# Substitutions in a minibinder against an Acidobacteriaceae protein

The binder covers a surface of helices and loops, part hydrophobic and part charged, on a putative nucleic acid-binding protein from Acidobacteriaceae. All structures and binding changes here are computed, and none has been checked by experiment.

Target: MNIYVDSSFLVAVYLSDTHSPGALRRIAQRPQIWLTPFHKVEMMHAIAQNVYRGDLTQGTAEKIRKGFVGDCESGVWSLTEMPAGVFESAAALALRHVSRIGGRTLDTLHVASAIELKAQHFWTFDERQAKLAKAAGLKVS

Starting binder: SLYFLENNPYAKIVYRNITVLYDEIFGDKKSVSEEELEEFKKAVKKDKLVKLFVEAFGISKEELKEIVKEHLKDKNQ

Predicted complex (target, then binder):
């Protein structure tokens, strides 16, 4: 099964979160999850934001960052490049959906990436992300 | 056990979270007493994230002990 995840799912795996129980149960089932360079950028940003908010110390954040990078390098996550045409796809999705549904640019880019990667399921804990993914025709959990 | 780690690539995340917690409590100790192992088992139950990893992956108390022993072997090399 080809699963696409957004940053809310990765945050729940690496950081203590209300959604961590569900996220950890899902990865225990050994899903096939592909990450793009976009996911790496978002994960670094999420860790840094937690330090900014005072939810993590710099020391703990560094351990989490090194763990995530190491997991990417050791093959825990399957890695792929940004799909060809993904930015054009994201622009088209924004034109079709965002005026009615809302959503941010990065929410749309995740949906476009999932479509271009032919994901069978889209996993997110973010309601705004979920609405856009559903509107674009993805199976969302 | 080693099967736990080799049969699931996501098990590396679990192993790291358990061993990071261990090192936060016991530091650079090269061996563990039975009393310290019991102390660690209690700490695992209290840690919000490590507890969830153990529950989600079904890590037994015996497997937790094996993880600690494997971790100490790695540190001693």

Each mutant is compared with the working design, the best so far, which is initially the starting binder. Substitutions always refer to the binder.

## R16L, E24V, F53L

Q: What do R16L, E24V and F53L do together?

A: Predicted binding is much weaker, with no reliable pose. In helix 2, binder R16 and E24 form salt bridges with target D71 and K63, which hydrophobic replacements cannot do. Helix 4's F53, resting on target L24, also shrinks.

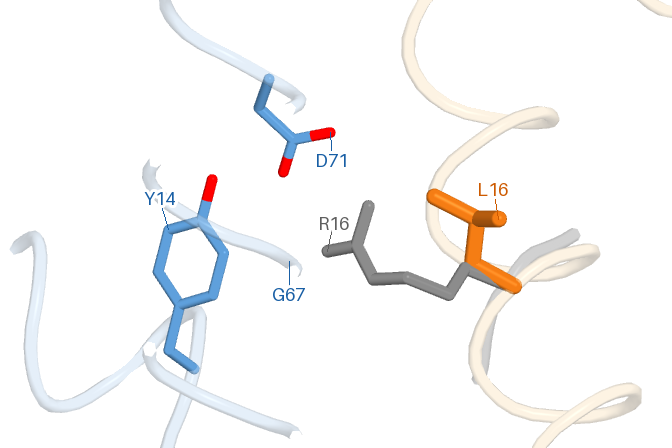
R16L overlaid on the earlier pose near target G67 and D71, with the old side chain gray, the new orange and target residues blue. Throughout, dashed lines are the polar contacts of just the one model drawn; only those that persist from model to model count as bonds in the text.

## I13L, R16E

Q: How does I13L with R16E fare?

A: Predicted affinity decreases sharply, and no convincing complex forms. Helix 2's I13 normally lies against target V76, while R16E may put like charges together at target D71.

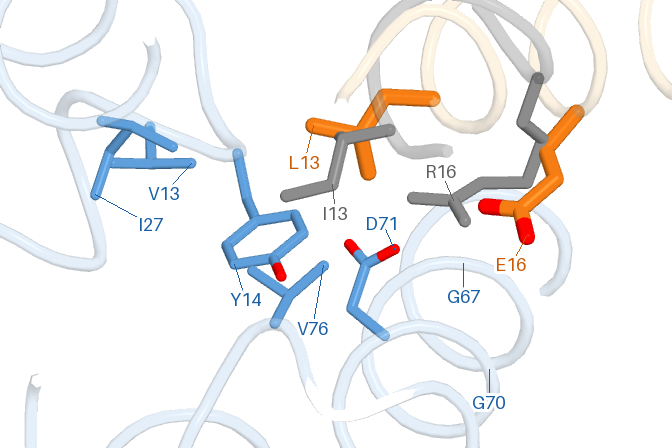
I13L and R16E with target Y14, D71 and V76.

## Y10L, R16H, L49V

Q: What follows from Y10L, R16H and L49V?

A: The mutant badly underperforms in silico, its placement uncertain. Binder loop residue Y10 nestles among target I27, R30, P31, V76 and W77 and hydrogen-bonds to P31's backbone. Leucine lacks its ring and hydroxyl. The other substitutions shorten side chains meeting target D71 and L15.

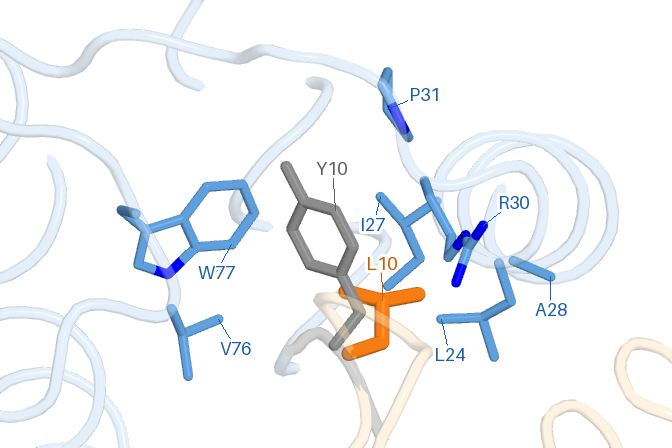
Y10L overlaid on the earlier pose, among target I27, P31 and W77.

## R16E, K48Y

Q: What if R16E accompanies K48Y?

A: The pair is predicted to diminish binding greatly, leaving no dependable pose. Helix 4's K48 only grazes target S16, so repulsion from target D71 seems the likelier cause.

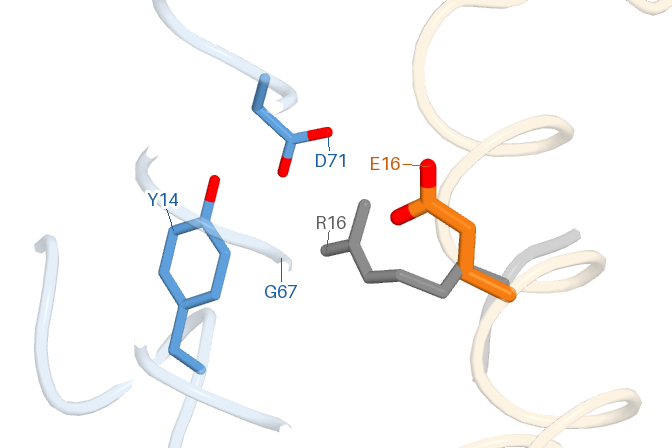
R16E overlaid on the earlier pose, near target G67 and D71.

## P9F, F57I

Q: And P9F with F57I?

A: This is a far poorer predicted binder, without a settled pose. The binder's loop P9 just brushes target V76, while helix 4's F57 covers target I27 and A28. Added loop bulk or the lost F57 ring could be responsible.

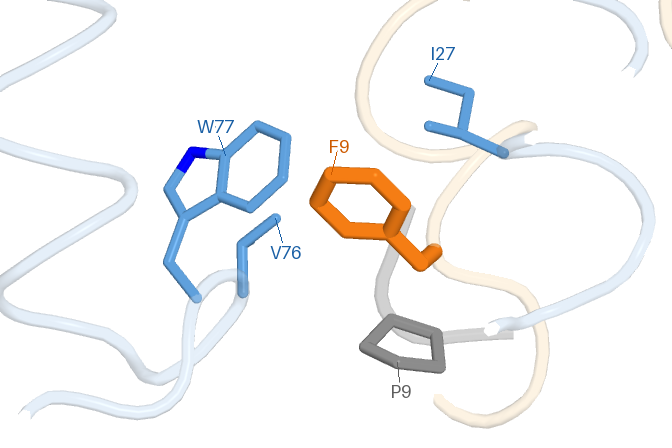
P9F overlaid on the earlier pose, near target V76 and W77.

## Y10I, K12Q, F53L

Q: How do Y10I, K12Q and F53L compare?

A: Predicted affinity decreases steeply, and the complex cannot be modelled reliably. Isoleucine cannot make Y10's hydrogen bond to target P31, though the side chains against target V76 and L24 also change.

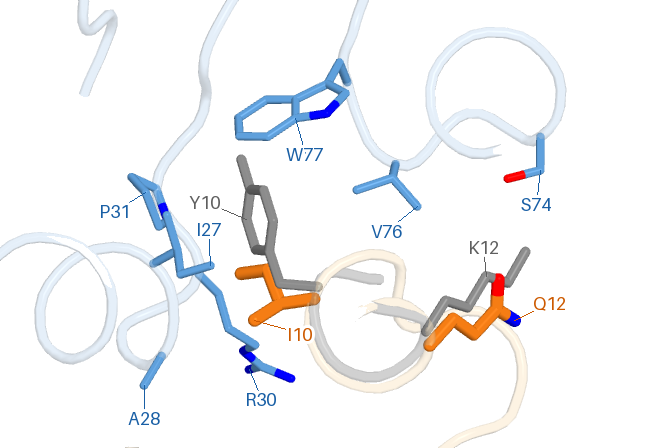
Y10I and K12Q overlaid on the earlier pose, near target P31 and V76.

## K12P, V20I

Q: What comes of K12P and V20I?

A: Predicted binding is stronger, and this becomes the working design. In helix 2, proline keeps lysine's contact with target V76, while I20 loses valine's faint touch on target K63. Binder P9 now meets target R30. Proline may stiffen the helix's beginning, but neither substitution is tested alone.

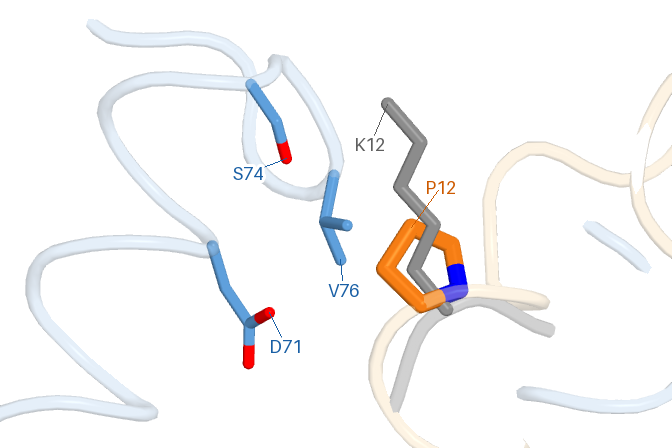
K12P with target D71, S74 and V76.

## K48Y, L49D, L52I

Q: What happens with K48Y, L49D and L52I?

A: The mutant is a much poorer predicted binder. In helix 4, Y48 skims target P21, and I52 adds target L24 to its contacts with S20 and P21. D49 trades packing on target L15 for a hydrogen bond to S16, and partly burying its charge may be costly.

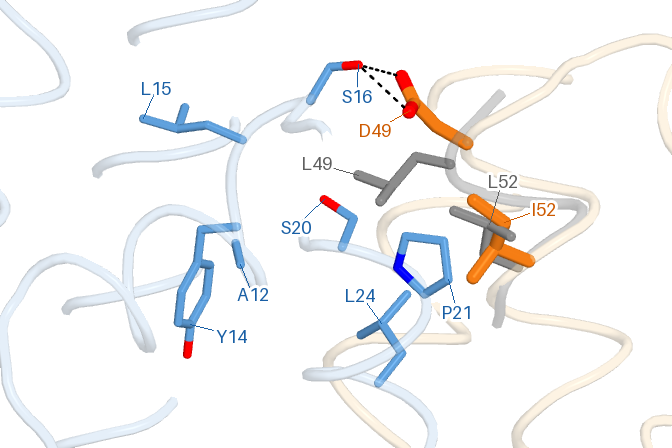
L52I and L49D with target L15, S16, P21 and L24.

## R16Y, L49K

Q: What is the effect of R16Y with L49K?

A: Predicted affinity is about unchanged, so the working design stays. Y16 loses the bridge to target D71 but still lies on G67 and hydrogen-bonds to K63's backbone. K49 leaves target L15 and grazes Y14. Binder N8, I13 and I20 gain contacts, perhaps compensating, while L52 leaves target S20. The bridge thus appears replaceable.

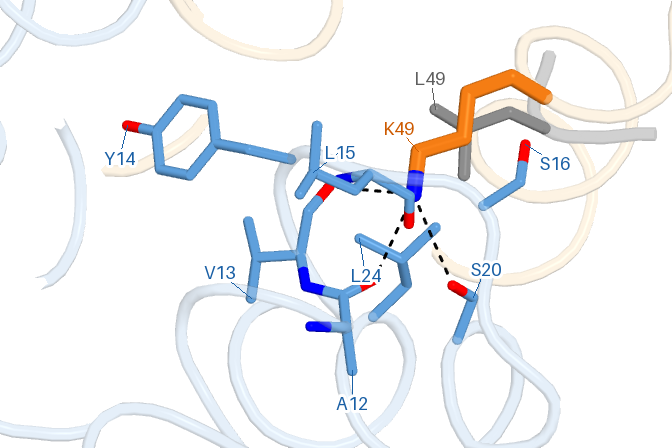
L49K with target Y14, L15 and S16.

## Y10F, F57D

Q: Where do Y10F and F57D lead?

A: Predicted binding is far weaker, with no trustworthy pose. F10 lacks the hydroxyl for bonding to target P31, and D57 brings charge to the nonpolar target I27 and A28. Either could matter.

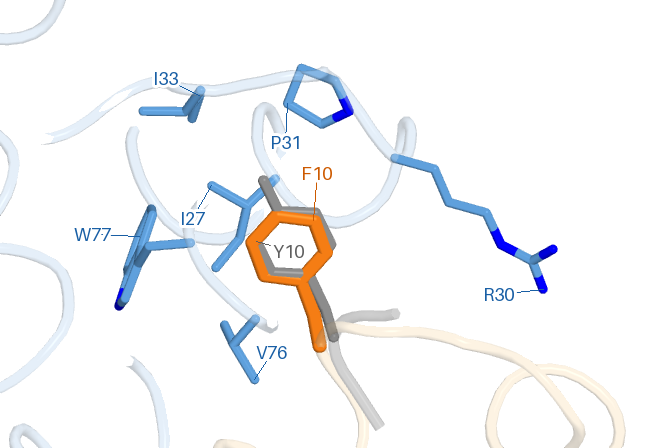
Y10F among target I27, P31 and W77.

## N8H, A11G, K48P

Q: What about N8H, A11G and K48P?

A: They are predicted to boost binding and are carried forward. Loop residue H8 keeps asparagine's contact with target R30, adding packing and a backbone hydrogen bond at target A28, a plausible source of the gain. Position 11 still makes no lasting contact, and P48, like lysine, brushes target S16.

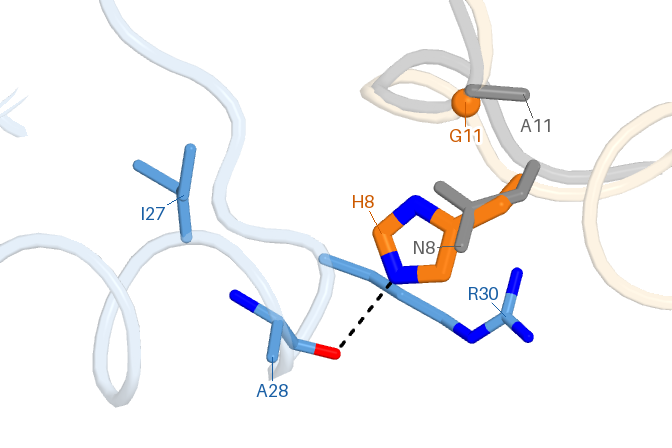
N8H and A11G with target I27, A28 and R30.

## F4R, P12F, L49H

Q: How do F4R, P12F and L49H perform?

A: The mutant underperforms heavily in silico and finds no clear pose. Helix 1's F4 only skims target R30, which arginine might repel. The proline on target V76 and the leucine on target L15 both give way to aromatic rings that may fit poorly.

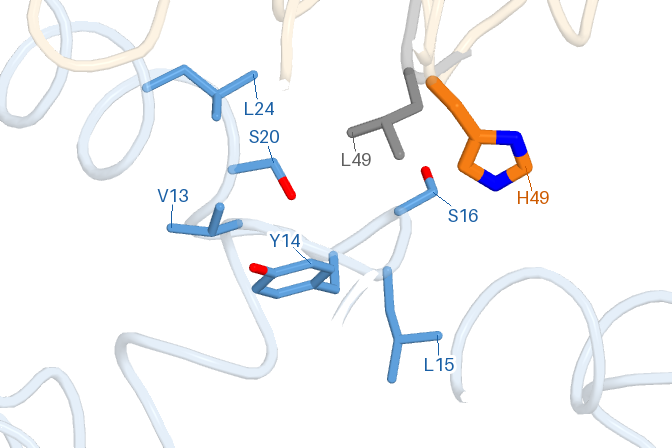
L49H overlaid on the earlier pose, near target Y14, L15 and S16.

## Y10L, E24Q, F53G

Q: What results from Y10L, E24Q and F53G?

A: Predicted affinity decreases greatly, and the pose is unresolved. The substitutions remove the tyrosine at target P31, the charge paired with target K63 and the side chain on target L24, so the cause cannot be singled out.

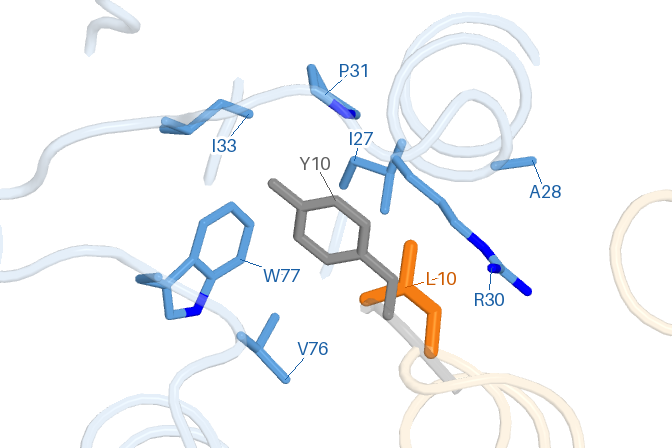
Y10L among target I27, R30, P31 and W77.

## E24Q, A56L, F57V

Q: And E24Q with A56L and F57V?

A: Predicted binding is much weaker, with no credible complex. Helix 4's A56 sits against target L24 and R25, where leucine may crowd. Valine offers less cover for target I27 and A28, and glutamine cannot salt-bridge to target K63.

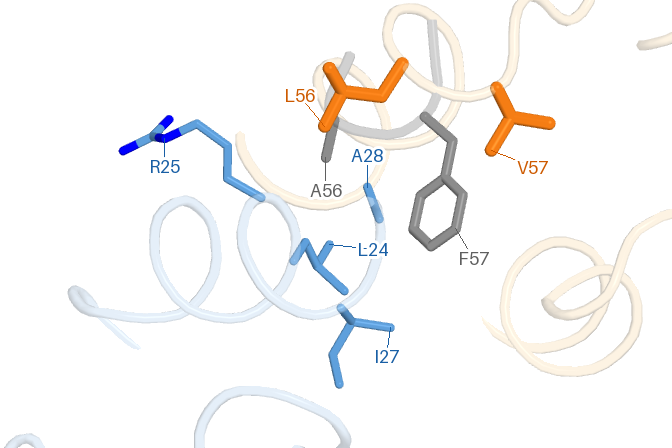
A56L and F57V with target L24, R25, I27 and A28.

## K51S, L52G, F53T

Q: What do K51S, L52G and F53T bring?

A: This mutant outperforms the working design in silico and replaces it. Position 51 stays off the target. G52 gives up packing on target S20 and P21, merely brushing P21 and L24, while T53 still rests on target L24. Binder I13 shifts from target D71 and V76 to V13, Y14 and W77, and binder E24 loses its salt bridge. Together, the smaller side chains may let the binder settle differently.

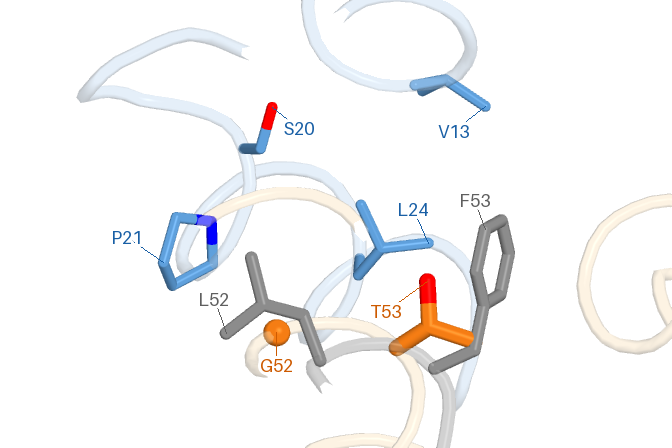
L52G and F53T with target S20, P21 and L24.

## F4Y, V32A

Q: How does F4Y with V32A turn out?

A: Predicted binding is much the same, and neither is kept. These helix 1 and loop positions make no lasting target contact before or after.

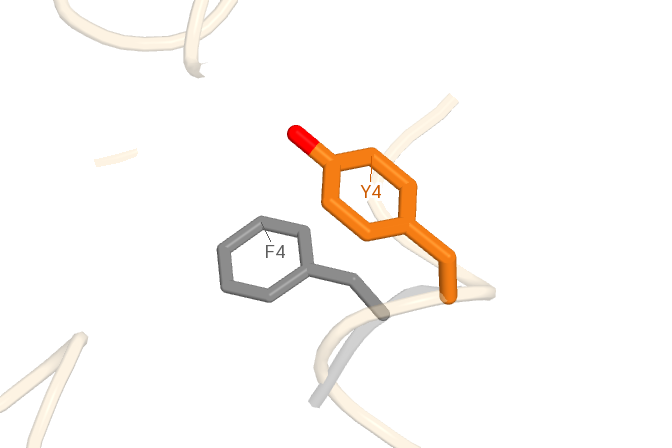
F4Y, with no target residue close enough to draw.

## V54A, K61E

Q: What do V54A and K61E do?

A: Predicted affinity holds about level, and the working design stands. Both positions, in helices 4 and 5, remain off the interface.

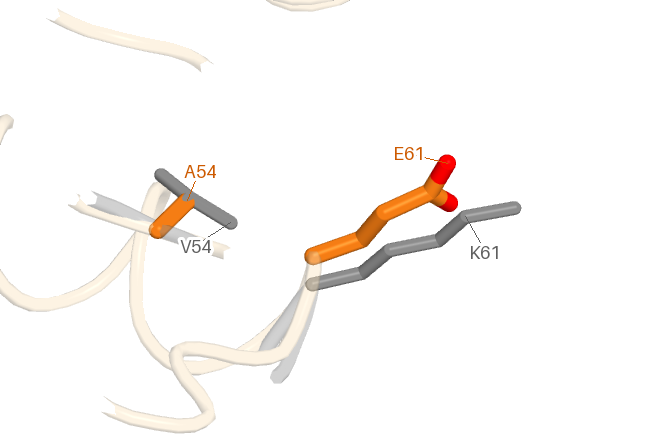
V54A and K61E, with no target residue near enough to show.

## N8H, A11G, K12P, V20I, K48P, K51S, L52G, F53T

These substitutions make up the best design overall, a far better predicted binder than the start, with a confidently modelled interface.

Final binder: SLYFLENHPYGPIVYRNITILYDEIFGDKKSVSEEELEEFKKAVKKDPLVSGTVEAFGISKEELKEIVKEHLKDKNQ

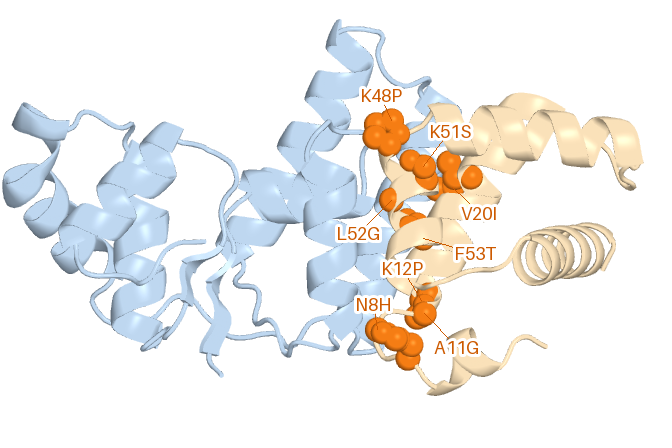
The whole final complex, with the target pale blue, the binder pale orange and the changed side chains as orange spheres.

## What this target wants

The predictions favor tyrosine at binder position 10, bonded to target P31, and phenylalanine at 57, over target I27 and A28. Every mutant replacing either does much worse, though always alongside other substitutions.

They also favor binder H8 against target A28 and R30, P12 on target V76, I13 against target V13, Y14 and W77, and L49 on target Y14 and L15. Small side chains at binder 52, 53 and 56 appear, in combination, to suit the face around target P21 and L24.

In the final model, binder R16 pairs with target D71, and binder D23 with target K63. Binder N17, E24 and D47 hydrogen-bond to target V13, T60 and S16, respectively. The predictions suggest avoiding acidic residues at binder 16, 49 and 57, and perhaps bulk at 56, while the substitutions made only off the interface change little.